Substitutions in an antibody Fv against a bacterial plasmid stabilization protein

The surface that the antibody covered on this bacterial plasmid stabilization protein consisted of strands bearing both hydrophobic and acidic side chains, together with neighboring loops, one of them rich in glutamate. All structures and effects on binding described here were computed predictions, plausible but never measured.

Target sequence: MITANFSSIPFIYIVSVLKSSIKYLSLLLLTDYRIFETDRFQKDLILIAKSGESKLYEKLKAYVYPQLKKHPHFGTNIKKLKNYTPPTWRYRIGSWRFFYEIDEQENIIFMIGAHHRSRAYR

Starting Fv: VH: QVQLVQSGAEVKKPGASVKVSCKASGYNFLSAKIHWVRQAPGQGLEWMGRIYPLYDFTKYAPRLQDRVTMTRDTSTSTVYMELSSLRSEDTAVYYCARTDVVTNDGLDVWGQGTTVTVSS VL: DVVMTQSPLSLPVTLGQPASISCKSSQSLLNGHGNTQLNWFQQRPGQSPRRLIYKVSNRASGVPDRFSGSGSGTDFTLKISRVEAEDVGVYYCMQDLQLPGTFGQGTRLEIK

The predicted pose of the binder on its target:
């Protein structure tokens, strides 16, 4: 049930104006994803640290993970990769690419790999 | 055809452990999660946990998490559920069931069930 | 845990007549993507459960069109338009919005 306008109505009233809109219903039902770092991803992070980029993981946690937890499908540095099964996304930080999959049922983002730009996406 | 085939019936004493297998065929083993659901005699269905074989990622029911372990063998497309410290109330039929990760349409294929009897 | 409550728990039905089973959840089953995570299963005597309906109203492959699901929020219904002998069994609703997944108590359908 959407009980329209429960509080100060700033963001909720935008939603209530378009009650049949799936877009507005999604905003009311804001769902945070949880991050799960796979074993492969953790191995890749070790390689990043050894390459002299030890601060990159701190940037990932401080800036990227909060963004992904709220809106993992779209963003300036986000690209959905073609021909991947399961569907796979990539987040770009400088010369590094971080790959993840989204589990919509459990609201989990699986961080699955990290590669330098010079490594092909092949 | 998509199929989940489980190991045969087991009789155990209290305090023992049981390990039930669930062999998947007819689909990409890594594209689905496998859930375990049990049913005590004359009772309803109880969810026990789920494994995502692609990432060896597990989640267990809080009531069972201290006693249940789910594992997989990707080379044989098989998942395993092990329940330790068995009690008489663990007597049940144990089912595996899958959920395709792309569609997320829950528990679309079920195994035939494995009867586990715990007798004191 | 989300509690799922079915009614009735026992449902005798005359062949050819409709049947209706109610399922109520202790909280909304709507997820952040607009899907309502309510499923229906049939368990015939001596068999494994079989999925009938997923996401409230979507009929699973191979399920006859006499089965339909409806509902929203916390109130859901499974209907059988004309009960056949093969429909005897126990029917369960289930939520998979959050873990642990939880089932209703079951509704035993019998031919009277």
């Amino acid at each position: 049930m959407i009980t329209a306008n429960f509080s100060s109505i700033p963001f909720i009233y935008i939603v209530s104006v378009l009650k049949s809109s799936i877009k507005y219903l999604s905003l009311l039902l804001l769902t945070d994803y949880r991050i799960f770092e796979t074993d492969r991803f953790q191995k890749d992070l070790i390689l990043i640290a050894k390459s002299g980029e030890s601060k990159l993981y701190e940037k990932l946690k401080a800036y990227v993970y909060p963004q992904l937890k709220k809106h993992p499908h779209f963003g300036t540095n986000i690209k959905k990769l073609k021909n991947y099964t399961p569907p796979t996304w990539r987040y770009r930080i400088g010369s590094w690419r971080f790959f993840y999959e989204i589990d919509e049922q459990e609201n989990i983002i699986f961080m699955i790999g990290a590669h330098h730009r010079s490594r092909a996406y092949r | 055809q998509v199929q989940l085939v489980q190991s045969g019936a087991e009789v155990k004493k209290p305090g023992a452990s049981v390990k039930v297998s669930c062999k998947a065929s007819g689909y990409n083993f890594l594209s689905a999660k496998i859930h375990w659901v049990r049913q005590a005699p004359g009772q309803g269905l109880e969810w026990m946990g789920r494994i995502y074989p692609l990432y060896d990622f597990t989640k267990y029911a809080p009531r069972l998490q201290d006693r249940v372990t789910m594992t997989r063998d990707t080379s044989t497309s098989t998942v395993y559920m092990e329940l330790s410290s068995l009690r008489s109330e663990d007597t049940a039929v144990y089912y595996c069931a899958r959920t395709d990760v792309v569609t997320n349409d829950g528990l679309d294929v079920w195994g035939q069930g494995t009867t586990v009897t715990v007798s004191s | 845990d989300v509690v799922m409550t079915q009614s009735p728990l026992s449902l005798p039905v005359t062949l050819g007549q409709p049947a209706s089973i109610s399922c109520k959840s202790s909280q909304s089953l709507l997820n952040g993507h607009g899907n309502t995570q309510l499923n229906w299963f049939q368990q015939r005597p001596g068999q494994s459960p079989r999925r009938l309906i997923y996401k409230v109203s979507n009929r699973a492959s191979g399920v006859p069109d006499r089965f339909s699901g409806s509902g929203s929020g916390t109130d859901f219904t499974l209907k059988i338009s004309r009960v056949e002998a093969e429909d005897v069994g126990v029917y369960y609703c289930m939520q998979d919005l959050q873990l642990p997944g939880t089932f209703g108590q079951g509704t035993r359908l019998e031919i009277k």

Binder residues carry the prefix H: or L: for the heavy or light chain, and target residues have no prefix. Numbering runs sequentially along each chain and follows no antibody scheme.

In the starting model, H:Y52, H:Y55 and H:F57 of CDR-H2 gathered around F110 on the strands, and H:Y55 formed a hydrogen bond to E101. H:K33 made salt bridges with D103 and E106, H:R50 also paired with E106, and L:H33 lay against E104. Each candidate was made from the best design so far, called the parent, and compared with it.

The predicted affinity of the L:N31D candidate fell below that of the parent. This CDR-L1 asparagine had made no lasting contact with the target, and with aspartate the complex could not be modelled reliably. Added negative charge may be unwelcome near an acidic surface, but no lost contact explained the result.

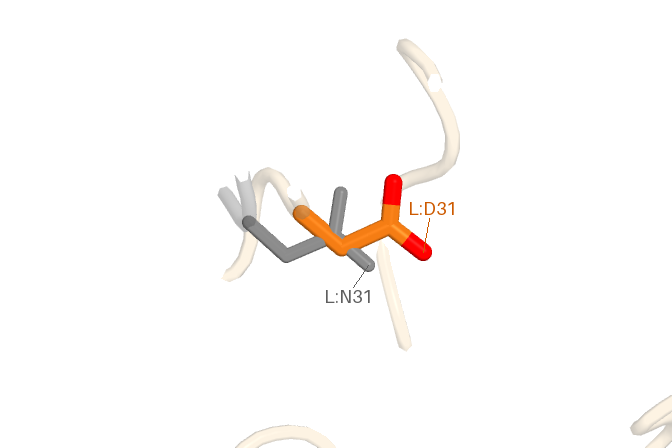
L:N31D, with the old side chain in gray and the new in orange; target residues, blue in close-ups, are too distant to appear here. Each close-up shows one of several predicted models, with close polar atoms joined by dashes; the text goes by what most predictions agree on, which may be fewer bonds.

In the modelled complex, L:G32R bound more favorably than the parent. The glycine in CDR-L1 had only grazed T31, whereas arginine lay against Y33 and formed a hydrogen bond to it. A long side chain apparently bridged a gap that glycine could not. This candidate became the parent.

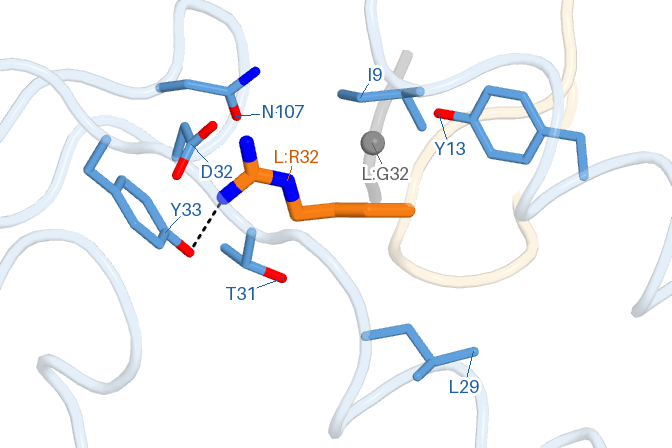
L:G32R with nearby target residues, including T31, D32, Y33 and N107.

The L:L30V/L:R32S candidate seemed, by prediction, to have lower affinity than the parent. Neither leucine nor valine at L:30 engaged the target, while serine gave up the hold on Y33 and merely brushed S8, I9 and E104. The binder shifted, bringing L:L99 against Q105 and breaking the salt bridge from H:K33 to E106. Loss of the arginine was a plausible cause, although the two substitutions were not tested separately.

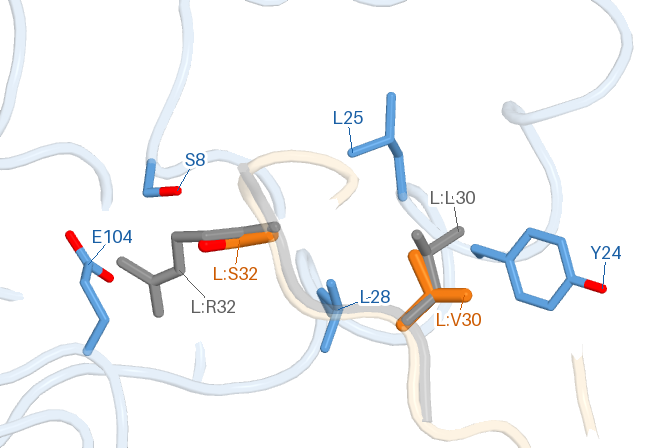
L:L30V/L:R32S, with the old binder superimposed on the new pose, near S8, L28 and E104.

With H:V102Y, computed affinity stayed about level with that of the parent. Tyrosine reached from CDR-H3 to T85 and P87, where valine had made no persistent contact. The added packing on this loop brought no evident benefit, and valine was retained.

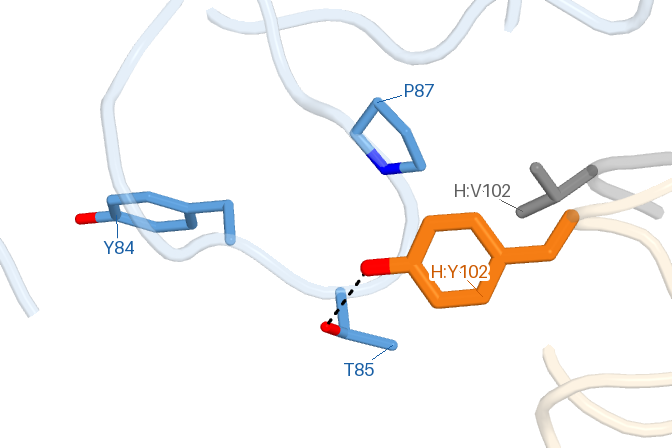
H:V102Y beside Y84, T85 and P87.

Modelled with the target, H:N104D bound less favorably than the parent. The CDR-H3 asparagine had lightly touched Q105, and aspartate kept no regular contact. Because Q105 lies between E104 and E106, charge repulsion was a reasonable explanation.

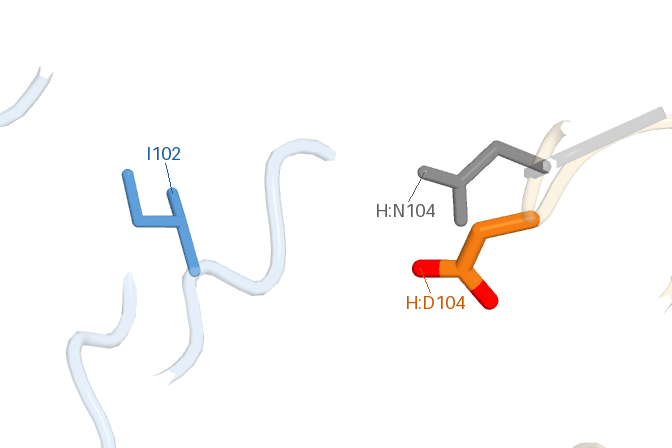
H:N104D near I102, with the old binder superimposed on the new pose.

Compared with the parent, H:L54W had a lower predicted affinity. The CDR-H2 leucine had no stable partner in the parent, and tryptophan only skimmed E101. A bulky ring probably had little to offer beside that carboxylate.

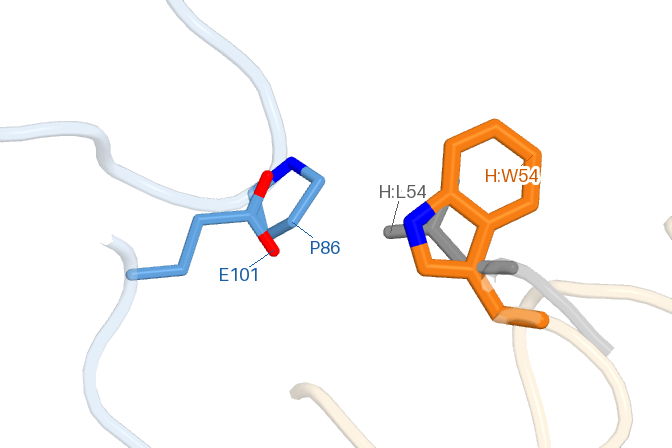
H:L54W with P86 and E101.

The expected affinity of H:Y55M sank far below that of the parent. Tyrosine had rested on T38, F110 and I112 while hydrogen bonding to E101, and the methionine candidate could not be placed on the target with confidence. Methionine is hydrophobic but has neither a flat ring nor a hydroxyl, and both may have been missed.

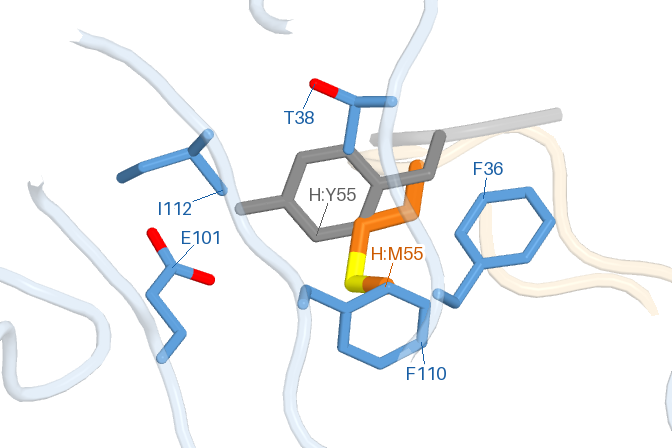
H:Y55M overlaid on the parent's pose, among F36, T38, E101, F110 and I112.

In the computed complex, H:Y55W bound less favorably than the parent. Tryptophan preserved the packing against T38, F110 and I112 but lost the hydrogen bond to E101. A new hydrogen bond from H:K33 to Q105 and contact between H:Y52 and D103 apparently did not compensate.

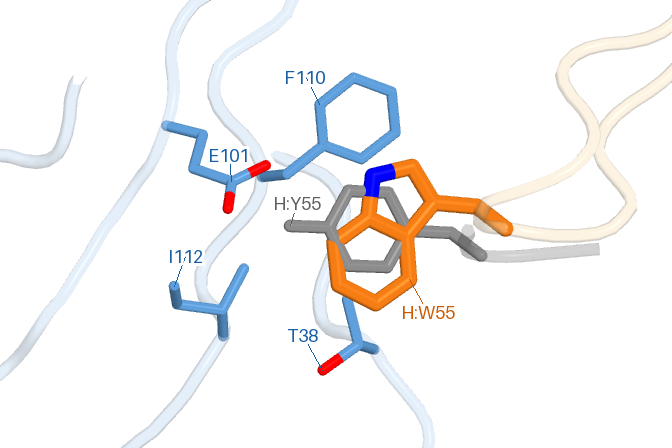
H:Y55W among T38, E101, F110 and I112.

For H:K33N, predicted affinity appeared far lower than for the parent. The CDR-H1 lysine had paired with both D103 and E106, and no dependable binding arrangement emerged without it. Asparagine, shorter and uncharged, presumably could not anchor the binder to these acidic residues.

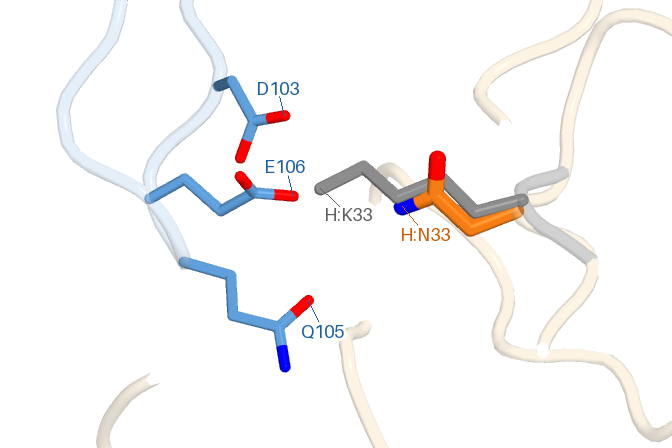
H:K33N overlaid on the parent's pose, beside D103, Q105 and E106.

The modelled affinity of H:Y55F dropped far below that of the parent. Phenylalanine removed only the hydroxyl, the group suited to bonding with E101, yet the binder's position became uncertain. Together with the methionine and tryptophan results, this suggested that the site needed ring packing and the hydrogen bond at once.

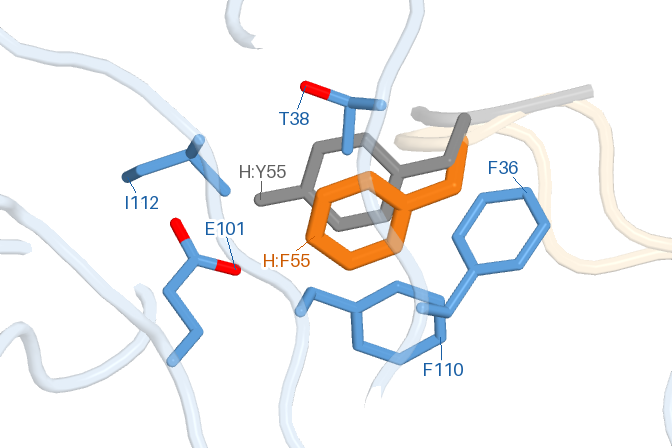
H:Y55F overlaid on the parent's pose, among F36, T38, E101, F110 and I112.

In the model, H:R50L bound less favorably than the parent. Leucine at this CDR-H2 position lost the salt bridge to E106 and found no other partner, while H:K59 came close to the similarly charged R34. Both changes probably worsened the electrostatic fit.

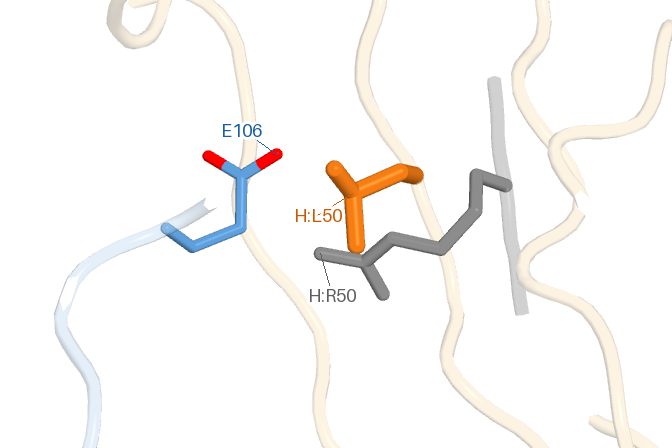
H:R50L with E106.

The H:T103L/L:H33K candidate had a higher predicted affinity than the parent. Neither threonine nor leucine at H:103 in CDR-H3 made sustained contact with the target. Lysine at L:33 stayed against E104 without the hydrogen bond that histidine had made. Elsewhere, H:K33 gained a hydrogen bond to Q105 and H:V102 settled onto P86. Positive charge near E104 may have helped, as may an adjustment of CDR-H3, but the effects could not be separated. Both substitutions passed into the new parent.

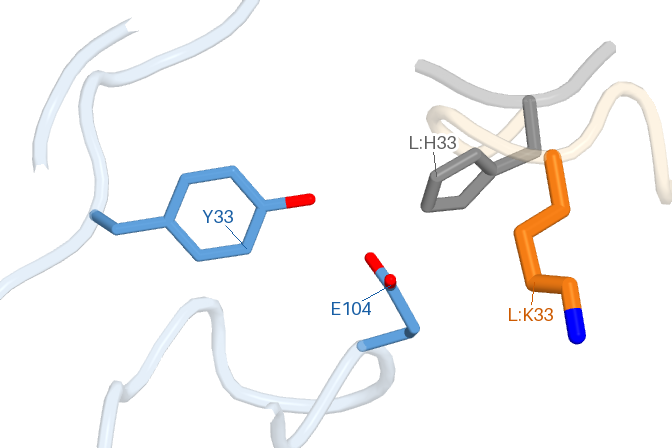
The L:H33K substitution with target residues Y33 and E104.

With L:L97Y, computed affinity fell below that of the parent. The CDR-L3 leucine had made glancing contact with Q105, which tyrosine did not maintain. Hydrogen bonds appeared from L:K33 to N107 and from L:D96 to Q105, but L:R32 lost its packing against Y33, L:L99 left E106, and H:K59 approached R34. These costs seemed to outweigh the gains.

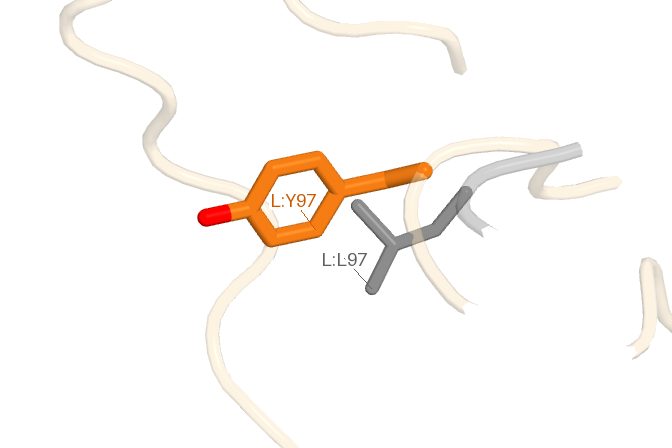
L:L97Y, with no target residue near enough to be shown.

In the predicted complex, H:Y52H bound far less favorably than the parent. Histidine still lay against F110, as tyrosine had, and L:D96 gained a backbone hydrogen bond to Q105, so the contacts did not explain the decline. The smaller, more polar ring may have covered the hydrophobic patch less well.

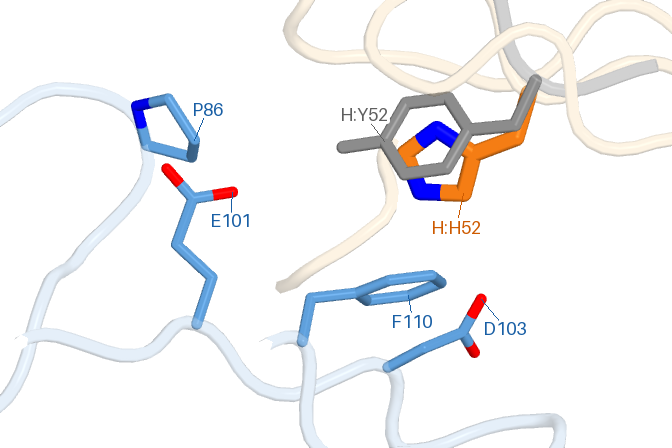
H:Y52H among P86, E101, D103 and F110.

Relative to the parent, L:K33Y appeared to have lower modelled affinity. Tyrosine kept the packing against E104 and added hydrogen bonds to H73 and E104. Q105 gained a backbone hydrogen bond with L:D96 but lost its contacts with H:K33 and H:N104. Those losses, or the removal of positive charge, may have mattered more than the new bonds.

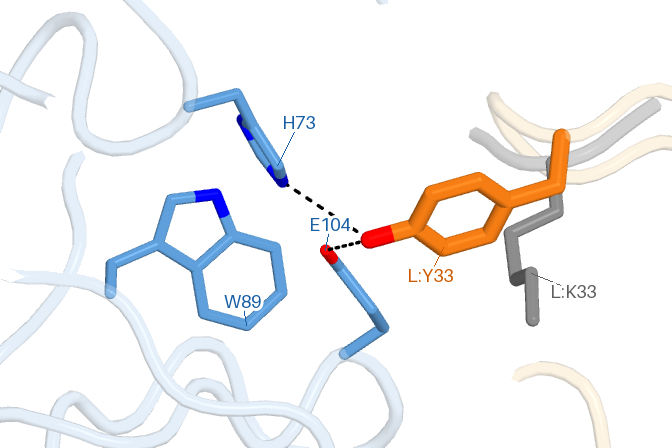
L:K33Y near H73, W89 and E104, with the old binder superimposed on the new pose.

The predicted affinity of H:L54K rose above that of the parent. Leucine had scarcely reached E101, whereas lysine formed a salt bridge with it, and H:Y55 kept its own hydrogen bond there. Since tryptophan had fared worse at this position, complementary charge was a likelier cause than size. The substitution was kept.

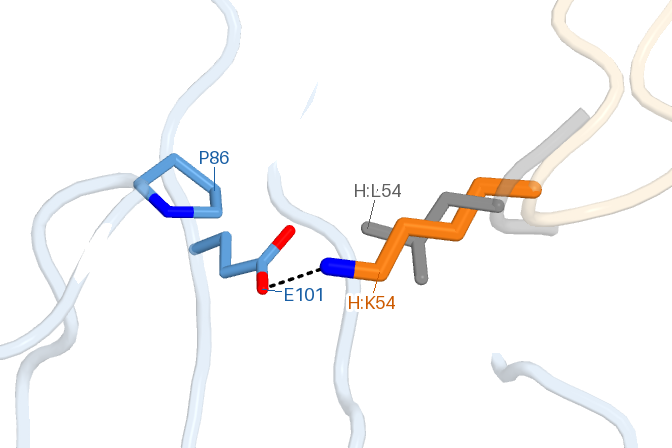
H:L54K with P86 and E101.

The best design overall therefore carried H:L54K/H:T103L/L:G32R/L:H33K. It was predicted to bind far more favorably than the starting Fv, and its interface was modelled with confidence.

Final Fv: VH: QVQLVQSGAEVKKPGASVKVSCKASGYNFLSAKIHWVRQAPGQGLEWMGRIYPKYDFTKYAPRLQDRVTMTRDTSTSTVYMELSSLRSEDTAVYYCARTDVVLNDGLDVWGQGTTVTVSS VL: DVVMTQSPLSLPVTLGQPASISCKSSQSLLNRKGNTQLNWFQQRPGQSPRRLIYKVSNRASGVPDRFSGSGSGTDFTLKISRVEAEDVGVYYCMQDLQLPGTFGQGTRLEIK

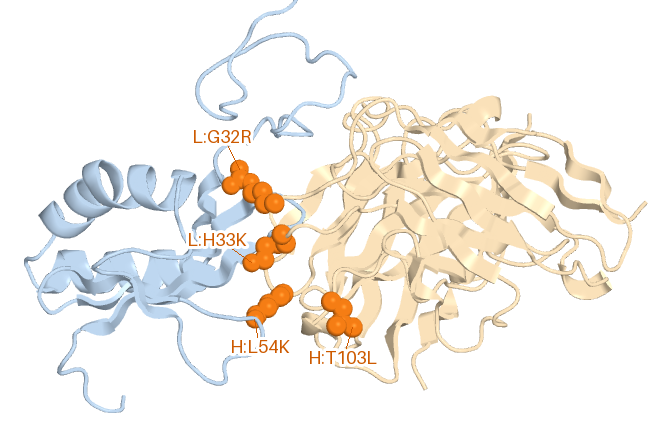
The whole final complex, with the target in pale blue, the binder in pale orange and the side chains that differ from the start as orange spheres.

Taken together, the predictions favored aromatic side chains on the target's hydrophobic strands and positive charges facing its acidic residues. The aromatic group comprised H:Y52 on F110, H:F57 on F36, I108 and F110, and H:Y55, where only tyrosine, of the residues tried, combined packing with a hydrogen bond to E101. The charged positions were H:K33 at D103 and E106, H:R50 at E106, H:K54 at E101 and, less certainly, L:K33 beside E104. L:R32 extended the interface by lying against Y33 and bonding to the backbone of T31.

The predictions disfavored adding aspartate to CDR-L1 or CDR-H3, removing the salt bridges, replacing H:Y52 or H:Y55, and placing large rings at H:54, L:33 or L:97. Extra hydrogen bonds did not by themselves signal a better design, particularly when established packing or complementary charge was lost along the way.